Side-chain chemistry of a minibinder against a TetR-family protein

A site that combines exposed hydrophobic side chains with several arginines sets a binder two tasks: it must cover the nonpolar surface, and it must leave the charged groups with either water or a polar partner. Here that site belonged to a bacterial tetracycline repressor TetR C-terminal domain-containing protein, and the binder was a helical protein of 70 residues.

Target sequence: MPEVPASATPQESLRGLAVAVFETVDAHPWVGAQLSRAPWESPMLRIFERIGHQFQAMGLSDRAWFTAGSTLMSYIVGVSIQNAANGRMLDPSVDRVEFLNTVSARWKELDANEYPFTRKLAAQLPGHDDLAEFLAGIDLILKGIAASR

Starting binder sequence: PTYEDVLELLAEFYIFPEDAEEIQKRILAAADGLDGADRAQMVPAAEDLRAEAIDEWKDFLDELIATVRQ

Structure prediction before any mutation:
Amino acid sequence: MPEVPASATPQESLRGLAVAVFETVDAHPWVGAQLSRAPWESPMLRIFERIGHQFQAMGLSDRAWFTAGSTLMSYIVGVSIQNAANGRMLDPSVDRVEFLNTVSARWKELDANEYPFTRKLAAQLPGHDDLAEFLAGIDLILKGIAASR
Amino acid sequence: PTYEDVLELLAEFYIFPEDAEEIQKRILAAADGLDGADRAQMVPAAEDLRAEAIDEWKDFLDELIATVRQ
Repeated sequence: MPEVPASATPQESLRGLAVAVFETVDAHPWVGAQLSRAPWESPMLRIFERIGHQFQAMGLSDRAWFTAGSTLMSYIVGVSIQNAANGRMLDPSVDRVEFLNTVSARWKELDANEYPFTRKLAAQLPGHDDLAEFLAGIDLILKGIAASR
Repeated sequence: PTYEDVLELLAEFYIFPEDAEEIQKRILAAADGLDGADRAQMVPAAEDLRAEAIDEWKDFLDELIATVRQ
């Protein structure tokens, strides 16, 4: 698990926690099963508490803690579990970039009236980086949390 | 404690390496309290983790295996 620098901002610490969960579940899928088994007990509870510690450091109002905390935790854990599941489904002999090119081509053939959004996003699939997109989502959530202070 | 209690603590250990020493103590205490059926279930799980462990975890996982084989 990557270490967080001692002088980390609350946002940097939350990104570090997110990466830790993402990479751990990816390398050890059984960890994801334990996270989803009992969401109001450890280790989920310890993740939630770590998030709350950083919210206090950010000056977030306690009326916002539950919504912000549960949203961030659900994203971290849910995306990490889904990412590990997706990786396991891909045949090891299949090149990931070639697979994404195939999906991109399929999206480009979707009906333009029914799927205009998906068609426009098709070109982004071959360059998709799971961790980079996961962290971009973390940053979107943190911006929303900061705006709700 | 049950087999699943030990698995939860092991998951916590994997997620939070900065707390590893504290969590390791809790894992070994929980493992020591397992009944025979849960110990039998834990042995192969611990051996699988040991086989893929990084160097700094090997002594701990050896101790876990020894504990559940008692």

All structures and outcomes were predicted by computation, and none rested on measurement. In the starting model, the binder's first helix lay along target Trp30, Val31 and Gln34, and the following loop reached target Arg46 and Arg50. Each candidate carried one or two swaps in the binder and was compared with the working design, the best sequence up to that point.

1. Alanine 11 to serine, together with tyrosine 14 to histidine, ranked worse. In the first helix, Ala11 had touched target Trp30, Val31 and Gln34, whereas serine reached only Gln34. Histidine kept the tyrosine's contacts with target His28 and Trp30. A hydroxyl may have suited the nonpolar surroundings of position 11 poorly, but neither swap was isolated.

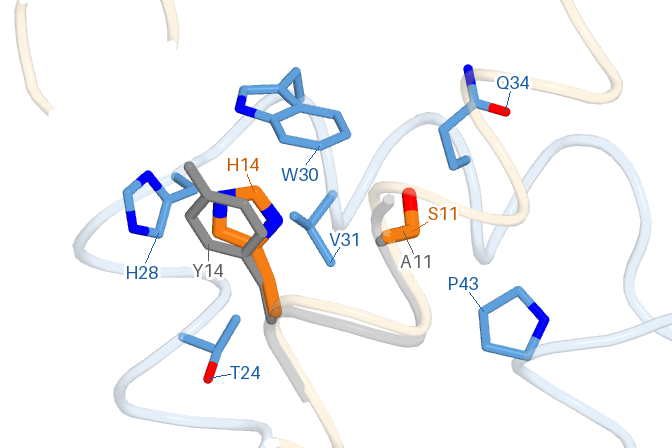
Alanine 11 to serine and tyrosine 14 to histidine, with old side chains gray, new ones orange, and target residues including His28, Trp30 and Gln34 blue. In every panel, a dashed line is a polar contact in that particular model; only those that persist from model to model count as bonds in the text.

2. Alanine 11 to glycine ranked far worse, and the binder could no longer be placed reliably. Glycine removed the methyl group that had rested against target Trp30, Val31 and Gln34, and its flexibility probably also destabilized the helix.

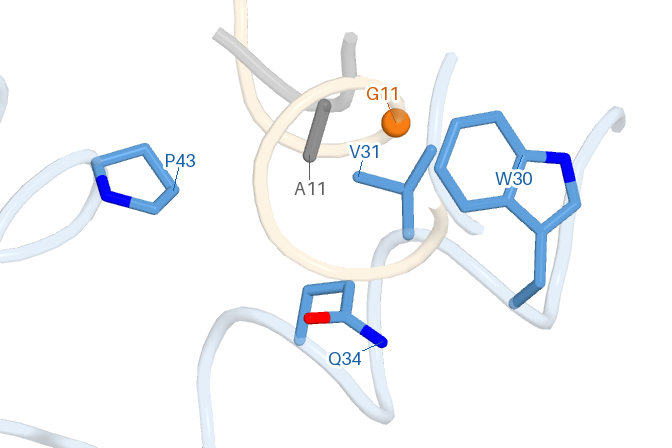
Alanine 11 to glycine, overlaid on the earlier pose beside target Trp30, Val31 and Gln34.

3. With valine 68 to threonine, the candidate ranked worse, and its binding position became uncertain. Val68, in the fourth helix, had made no lasting target contact, so the interface offered no explanation. The added polarity may have disturbed the binder's own fold.

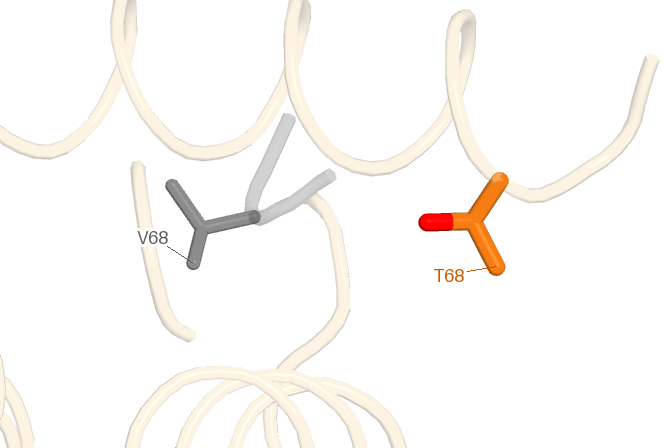
Valine 68 to threonine, overlaid on the earlier pose, with no target residue nearby.

4. Alanine 11 to threonine ranked far worse and gave no dependable model of the complex. Threonine branches close to the backbone, which helices tolerate poorly, and it may have crowded target Trp30, Val31 and Gln34 where a methyl group had fitted.

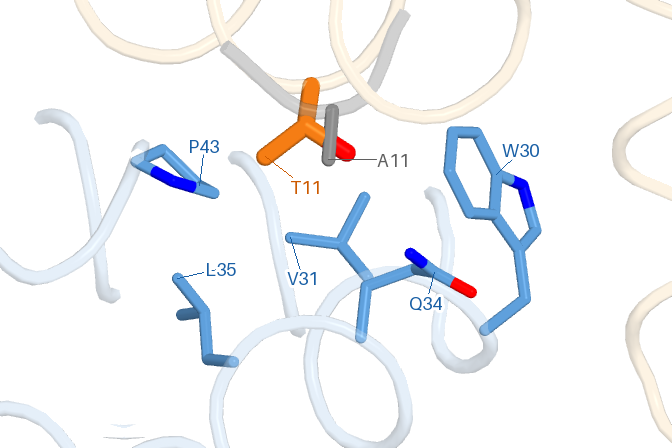
Alanine 11 to threonine among target Trp30, Val31, Gln34 and Leu35.

5. Pairing leucine 10 to tyrosine with proline 17 to tyrosine gave a candidate that ranked far worse. Leu10 had rested on target Trp30, and Pro17, in the loop, on target Met1. The new rings could not be located with confidence. Extra bulk beside the tryptophan or a less rigid loop could each have been responsible.

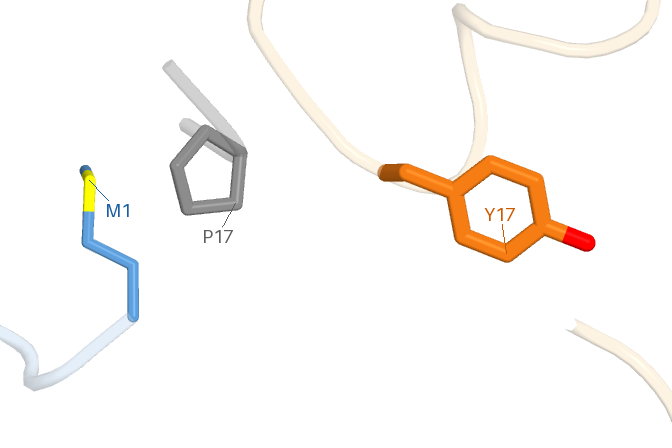
Proline 17 to tyrosine, superimposed on the earlier pose near target Met1.

6. Leucine 7 to serine with phenylalanine 16 to aspartate ranked far worse, leaving the binder's orientation unresolved. Leu7 had covered target Trp30 and Gln34, while Phe16 had lain against target Arg46, Ile47 and Arg50. Losing nonpolar surface in both helix and loop plausibly outweighed any attraction between aspartate and the arginines.

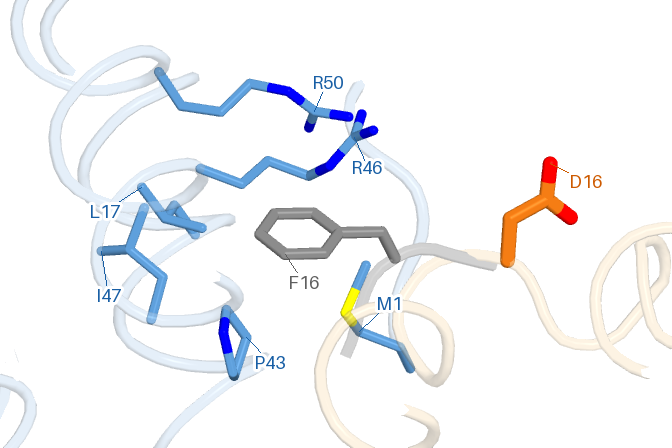
Phenylalanine 16 to aspartate, superimposed on the earlier pose near target Arg46, Ile47 and Arg50.

7. Glutamate 8 to aspartate ranked better and entered the working design. From the first helix, Glu8 had formed a salt bridge with target Arg37 but also approached the negative charge of target Glu41. Aspartate, one methylene shorter, kept the bridge without that close approach, hydrogen-bonded to target Gln34, and settled against target Ser42 and Pro43. Elsewhere, binder Glu4 and the backbone of binder Tyr14 gained hydrogen bonds to target Gln34 and Thr24, respectively. The improved polar fit apparently outweighed some lost packing at binder positions 11, 12 and 15.

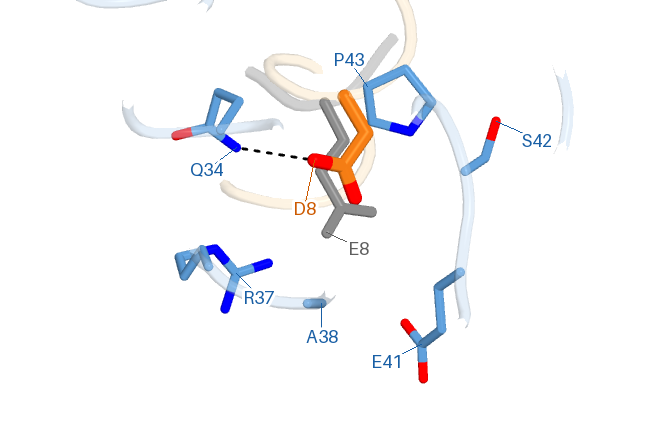
Glutamate 8 to aspartate among target Gln34, Arg37, Glu41, Ser42 and Pro43.

8. The candidate carrying glutamate 4 to asparagine ranked worse. Near the start of the first helix, the neutral amide hydrogen-bonded to target Gln34 and Arg37 but gave up the salt bridge to Arg37. Binder Tyr14 also lost its backbone bond to target Thr24. In this background, the new hydrogen bonds seemingly did not repay those losses.

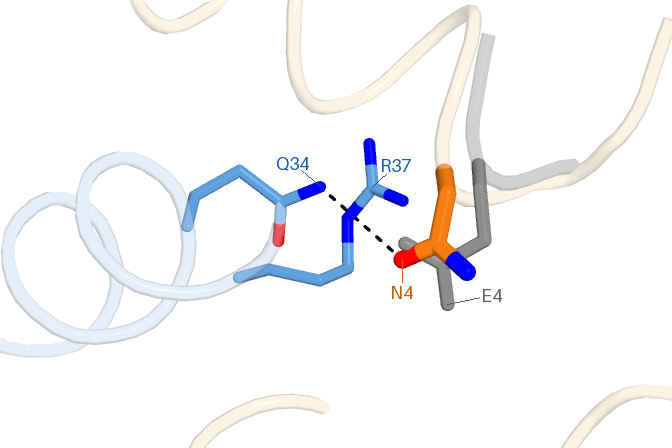
Glutamate 4 to asparagine beside target Gln34 and Arg37.

9. Aspartate 35 to serine ranked about the same and was not kept. Neither residue engaged the target steadily from this loop, consistent with a position that tolerated either small polar side chain.

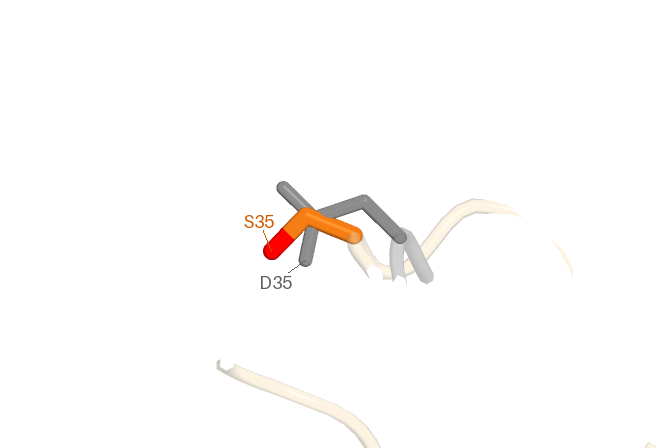
Aspartate 35 to serine, with no target residue close enough to show.

10. Phenylalanine 16 to threonine with glutamate 18 to aspartate left the ranking essentially level, and neither was retained. Phe16 had spanned target Leu17, Arg46, Ile47 and Arg50, while threonine met only Arg50. Asp18 preserved the salt bridge to that arginine, although binder Asp19 lost its own. The ring's broad contact thus appeared dispensable, at least in this pairing.

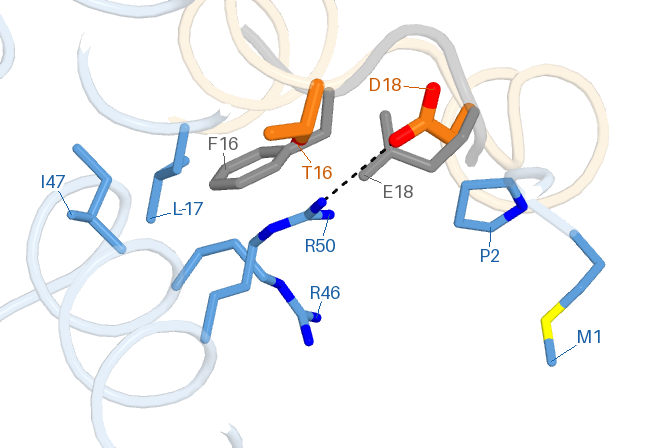
Phenylalanine 16 to threonine and glutamate 18 to aspartate near target Leu17, Arg46, Ile47 and Arg50.

11. Leucine 7 to methionine ranked better and was carried forward. In the working design, leucine had touched only target Gln34. Methionine lay against target Trp30 instead, and binder Glu12 regained packing with target Arg46. A flexible, unbranched chain with a polarizable sulfur probably conformed better to the indole ring.

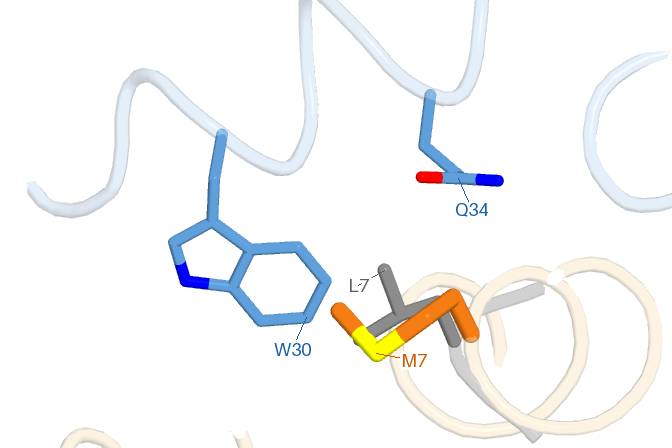
Leucine 7 to methionine beside target Trp30 and Gln34.

12. Tyrosine 14 to methionine ranked far worse. Methionine still met target His28 and Trp30 and added Val31, but binder Leu10 lost contact with Trp30. These modest changes did not fully explain the size of the drop. The flat, rigid ring may have organized this patch in a way that a flexible chain could not.

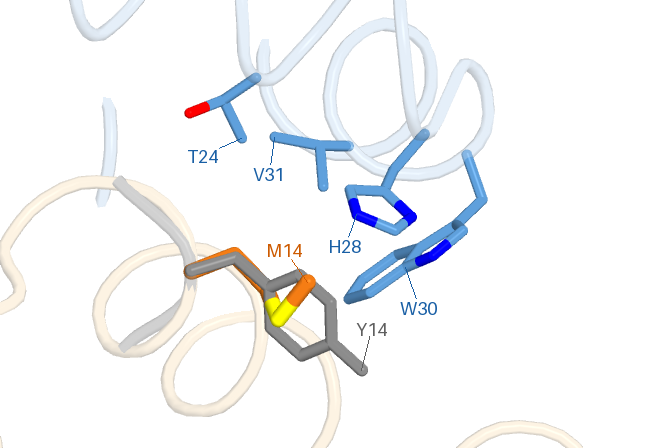
Tyrosine 14 to methionine among target Thr24, His28, Trp30 and Val31.

13. After the swap of aspartate 8 to phenylalanine, the design ranked far worse. The ring leaned on target Gln34 and Ala38 but forfeited the salt bridge to target Arg37 and the hydrogen bond to Gln34. Binder Glu4 lost its bond to that glutamine too. Added packing by binder Ala11 and Ile15 apparently could not replace this polar network.

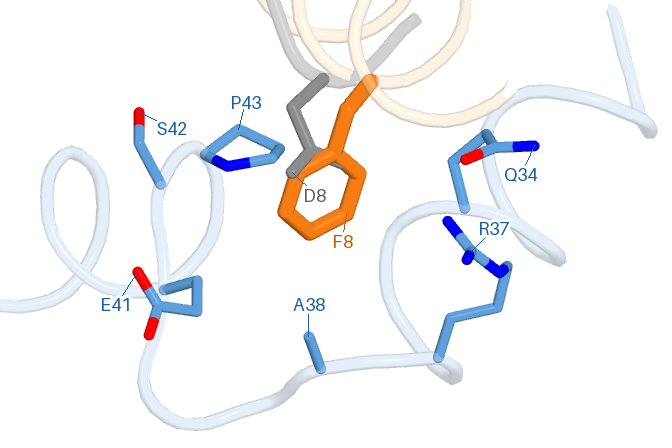
Aspartate 8 to phenylalanine near target Gln34, Arg37 and Ala38.

14. Glutamate 12 to aspartate, combined with proline 17 to leucine, ranked worse. The shorter acid in the first helix kept its salt bridge to target Arg46 but lost the hydrogen bond to target Ser42 and the contact with target Pro43. In the binder's loop, Glu18 gained a bridge to Arg46 and Asp19 lost one to target Arg50. Position 17 had no persistent contact before or after. Either reduced reach or altered loop geometry could have caused the decline.

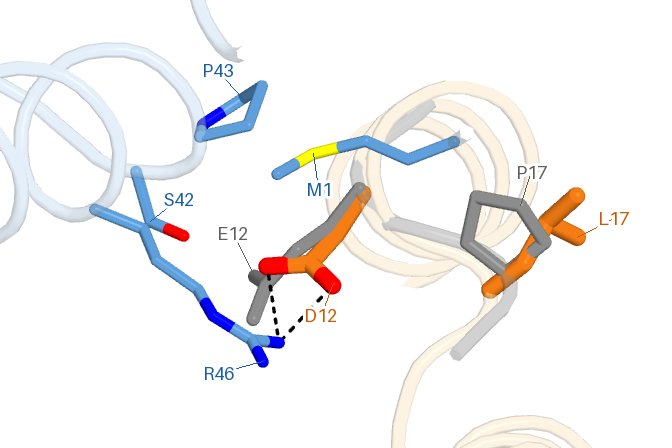
Glutamate 12 to aspartate and proline 17 to leucine with target Met1, Ser42, Pro43 and Arg46.

15. Leucine 49 to isoleucine ranked far worse, and no trustworthy arrangement of the complex emerged. Leu49 had reached target Trp30 from the third helix. Because the two residues are isomers, the position of the branch probably mattered, either against the tryptophan or within the binder's fold.

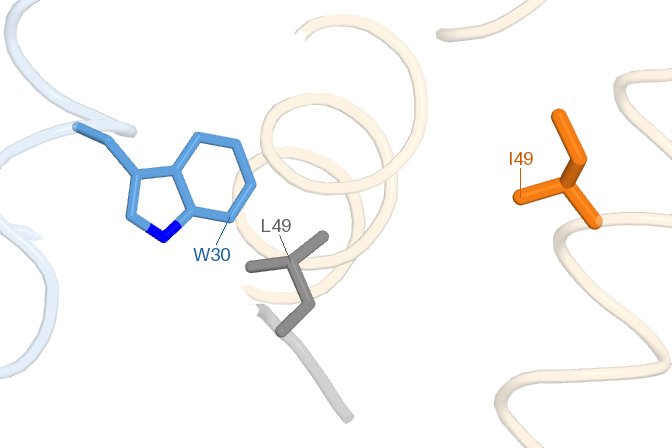
Leucine 49 to isoleucine, overlaid on the earlier pose beside target Trp30.

16. Glutamate 4 to aspartate with alanine 11 to leucine ranked worse. Asp4 kept the interactions with target Gln34 and Arg37. Where Ala11 had touched target Gln34 and Pro43, leucine also reached Trp30, Val31 and Leu35. However, binder Leu10 left Trp30 and binder Asp8 left target Ser42. The larger side chain may have displaced its neighbours, though the swaps were not separated.

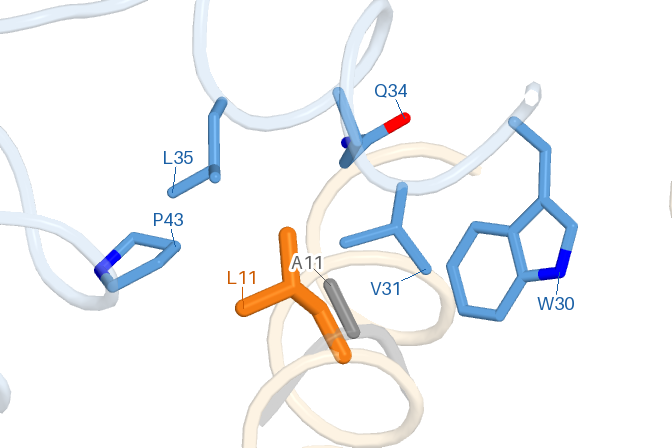
Alanine 11 to leucine among target Trp30, Val31, Gln34, Leu35 and Pro43.

17. Glutamate 18 to tyrosine ranked far worse, with no reliable placement on the target. The swap removed a loop carboxylate that had paired with target Arg50. Since aspartate had been tolerated here in candidate 10, lost charge or added bulk was the likely cause.

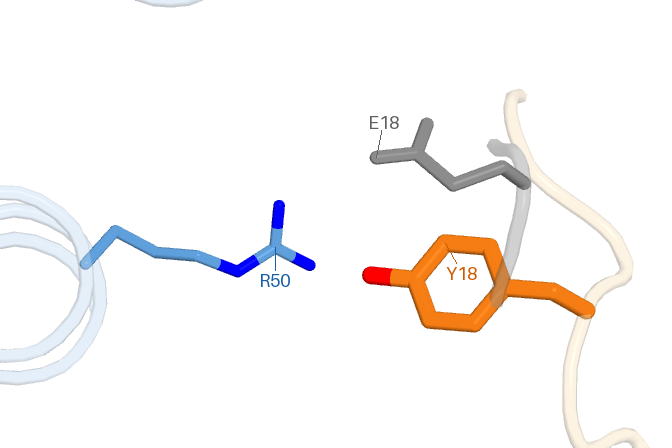
Glutamate 18 to tyrosine, superimposed on the earlier pose beside target Arg50.

18. Glutamate 4 to asparagine with phenylalanine 13 to methionine ranked better, and both swaps were kept. Asn4 exchanged the salt bridge to target Arg37 for a hydrogen bond and maintained the bond to target Gln34. Position 13, in the first helix, made no steady target contact with either residue, so the contacts did not explain the gain. Asparagine alone had ranked worse in candidate 8, which suggested a contribution from Met13, but that swap was never tested alone and the background now included Met7.

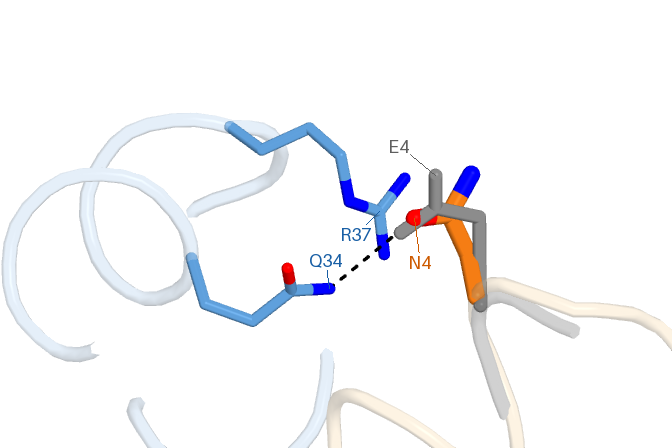
Glutamate 4 to asparagine with target Gln34 and Arg37.

Candidate 18 was the best overall. It differed from the start by Asn4, Met7, Asp8 and Met13, ranked far better than that design, and had a confidently predicted interface.

Final binder sequence: PTYNDVMDLLAEMYIFPEDAEEIQKRILAAADGLDGADRAQMVPAAEDLRAEAIDEWKDFLDELIATVRQ

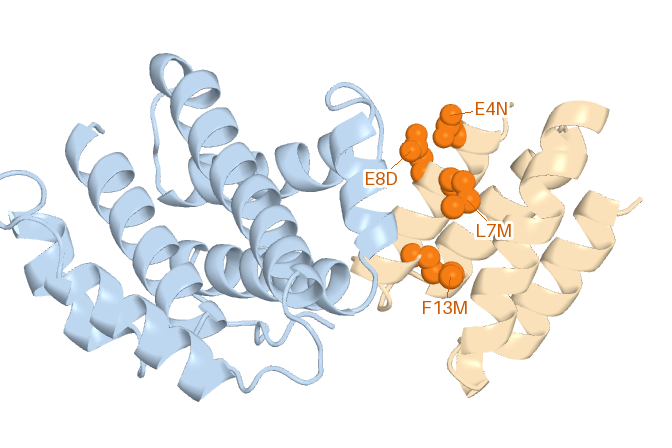
The final complex, with the target pale blue, the binder pale orange, and side chains that differ from the start as orange spheres.

Taken together, the predictions favored a closely fitted, largely nonpolar surface around target Trp30: methionine at binder position 7, alanine at 11, tyrosine at 14, and leucine at 10 and 49, although position 10 was varied only in a pair. Binder Ile15 covered target Val31 and Leu35 but went untested. Around this patch they favored polar side chains of suitable length, namely aspartate at 8 for target Gln34 and Arg37, an acid at 18 for target Arg50 and, less certainly, glutamate at 12 for target Ser42 and Arg46. Asparagine at 4 was favored only alongside methionine at 13. The predictions disfavored every tested replacement of binder Ala11, methionine at 14, isoleucine at 49, threonine at 68, and aromatic rings in place of the acids at 8 and 18. Matching shape and charge appeared to matter more than touching additional target residues.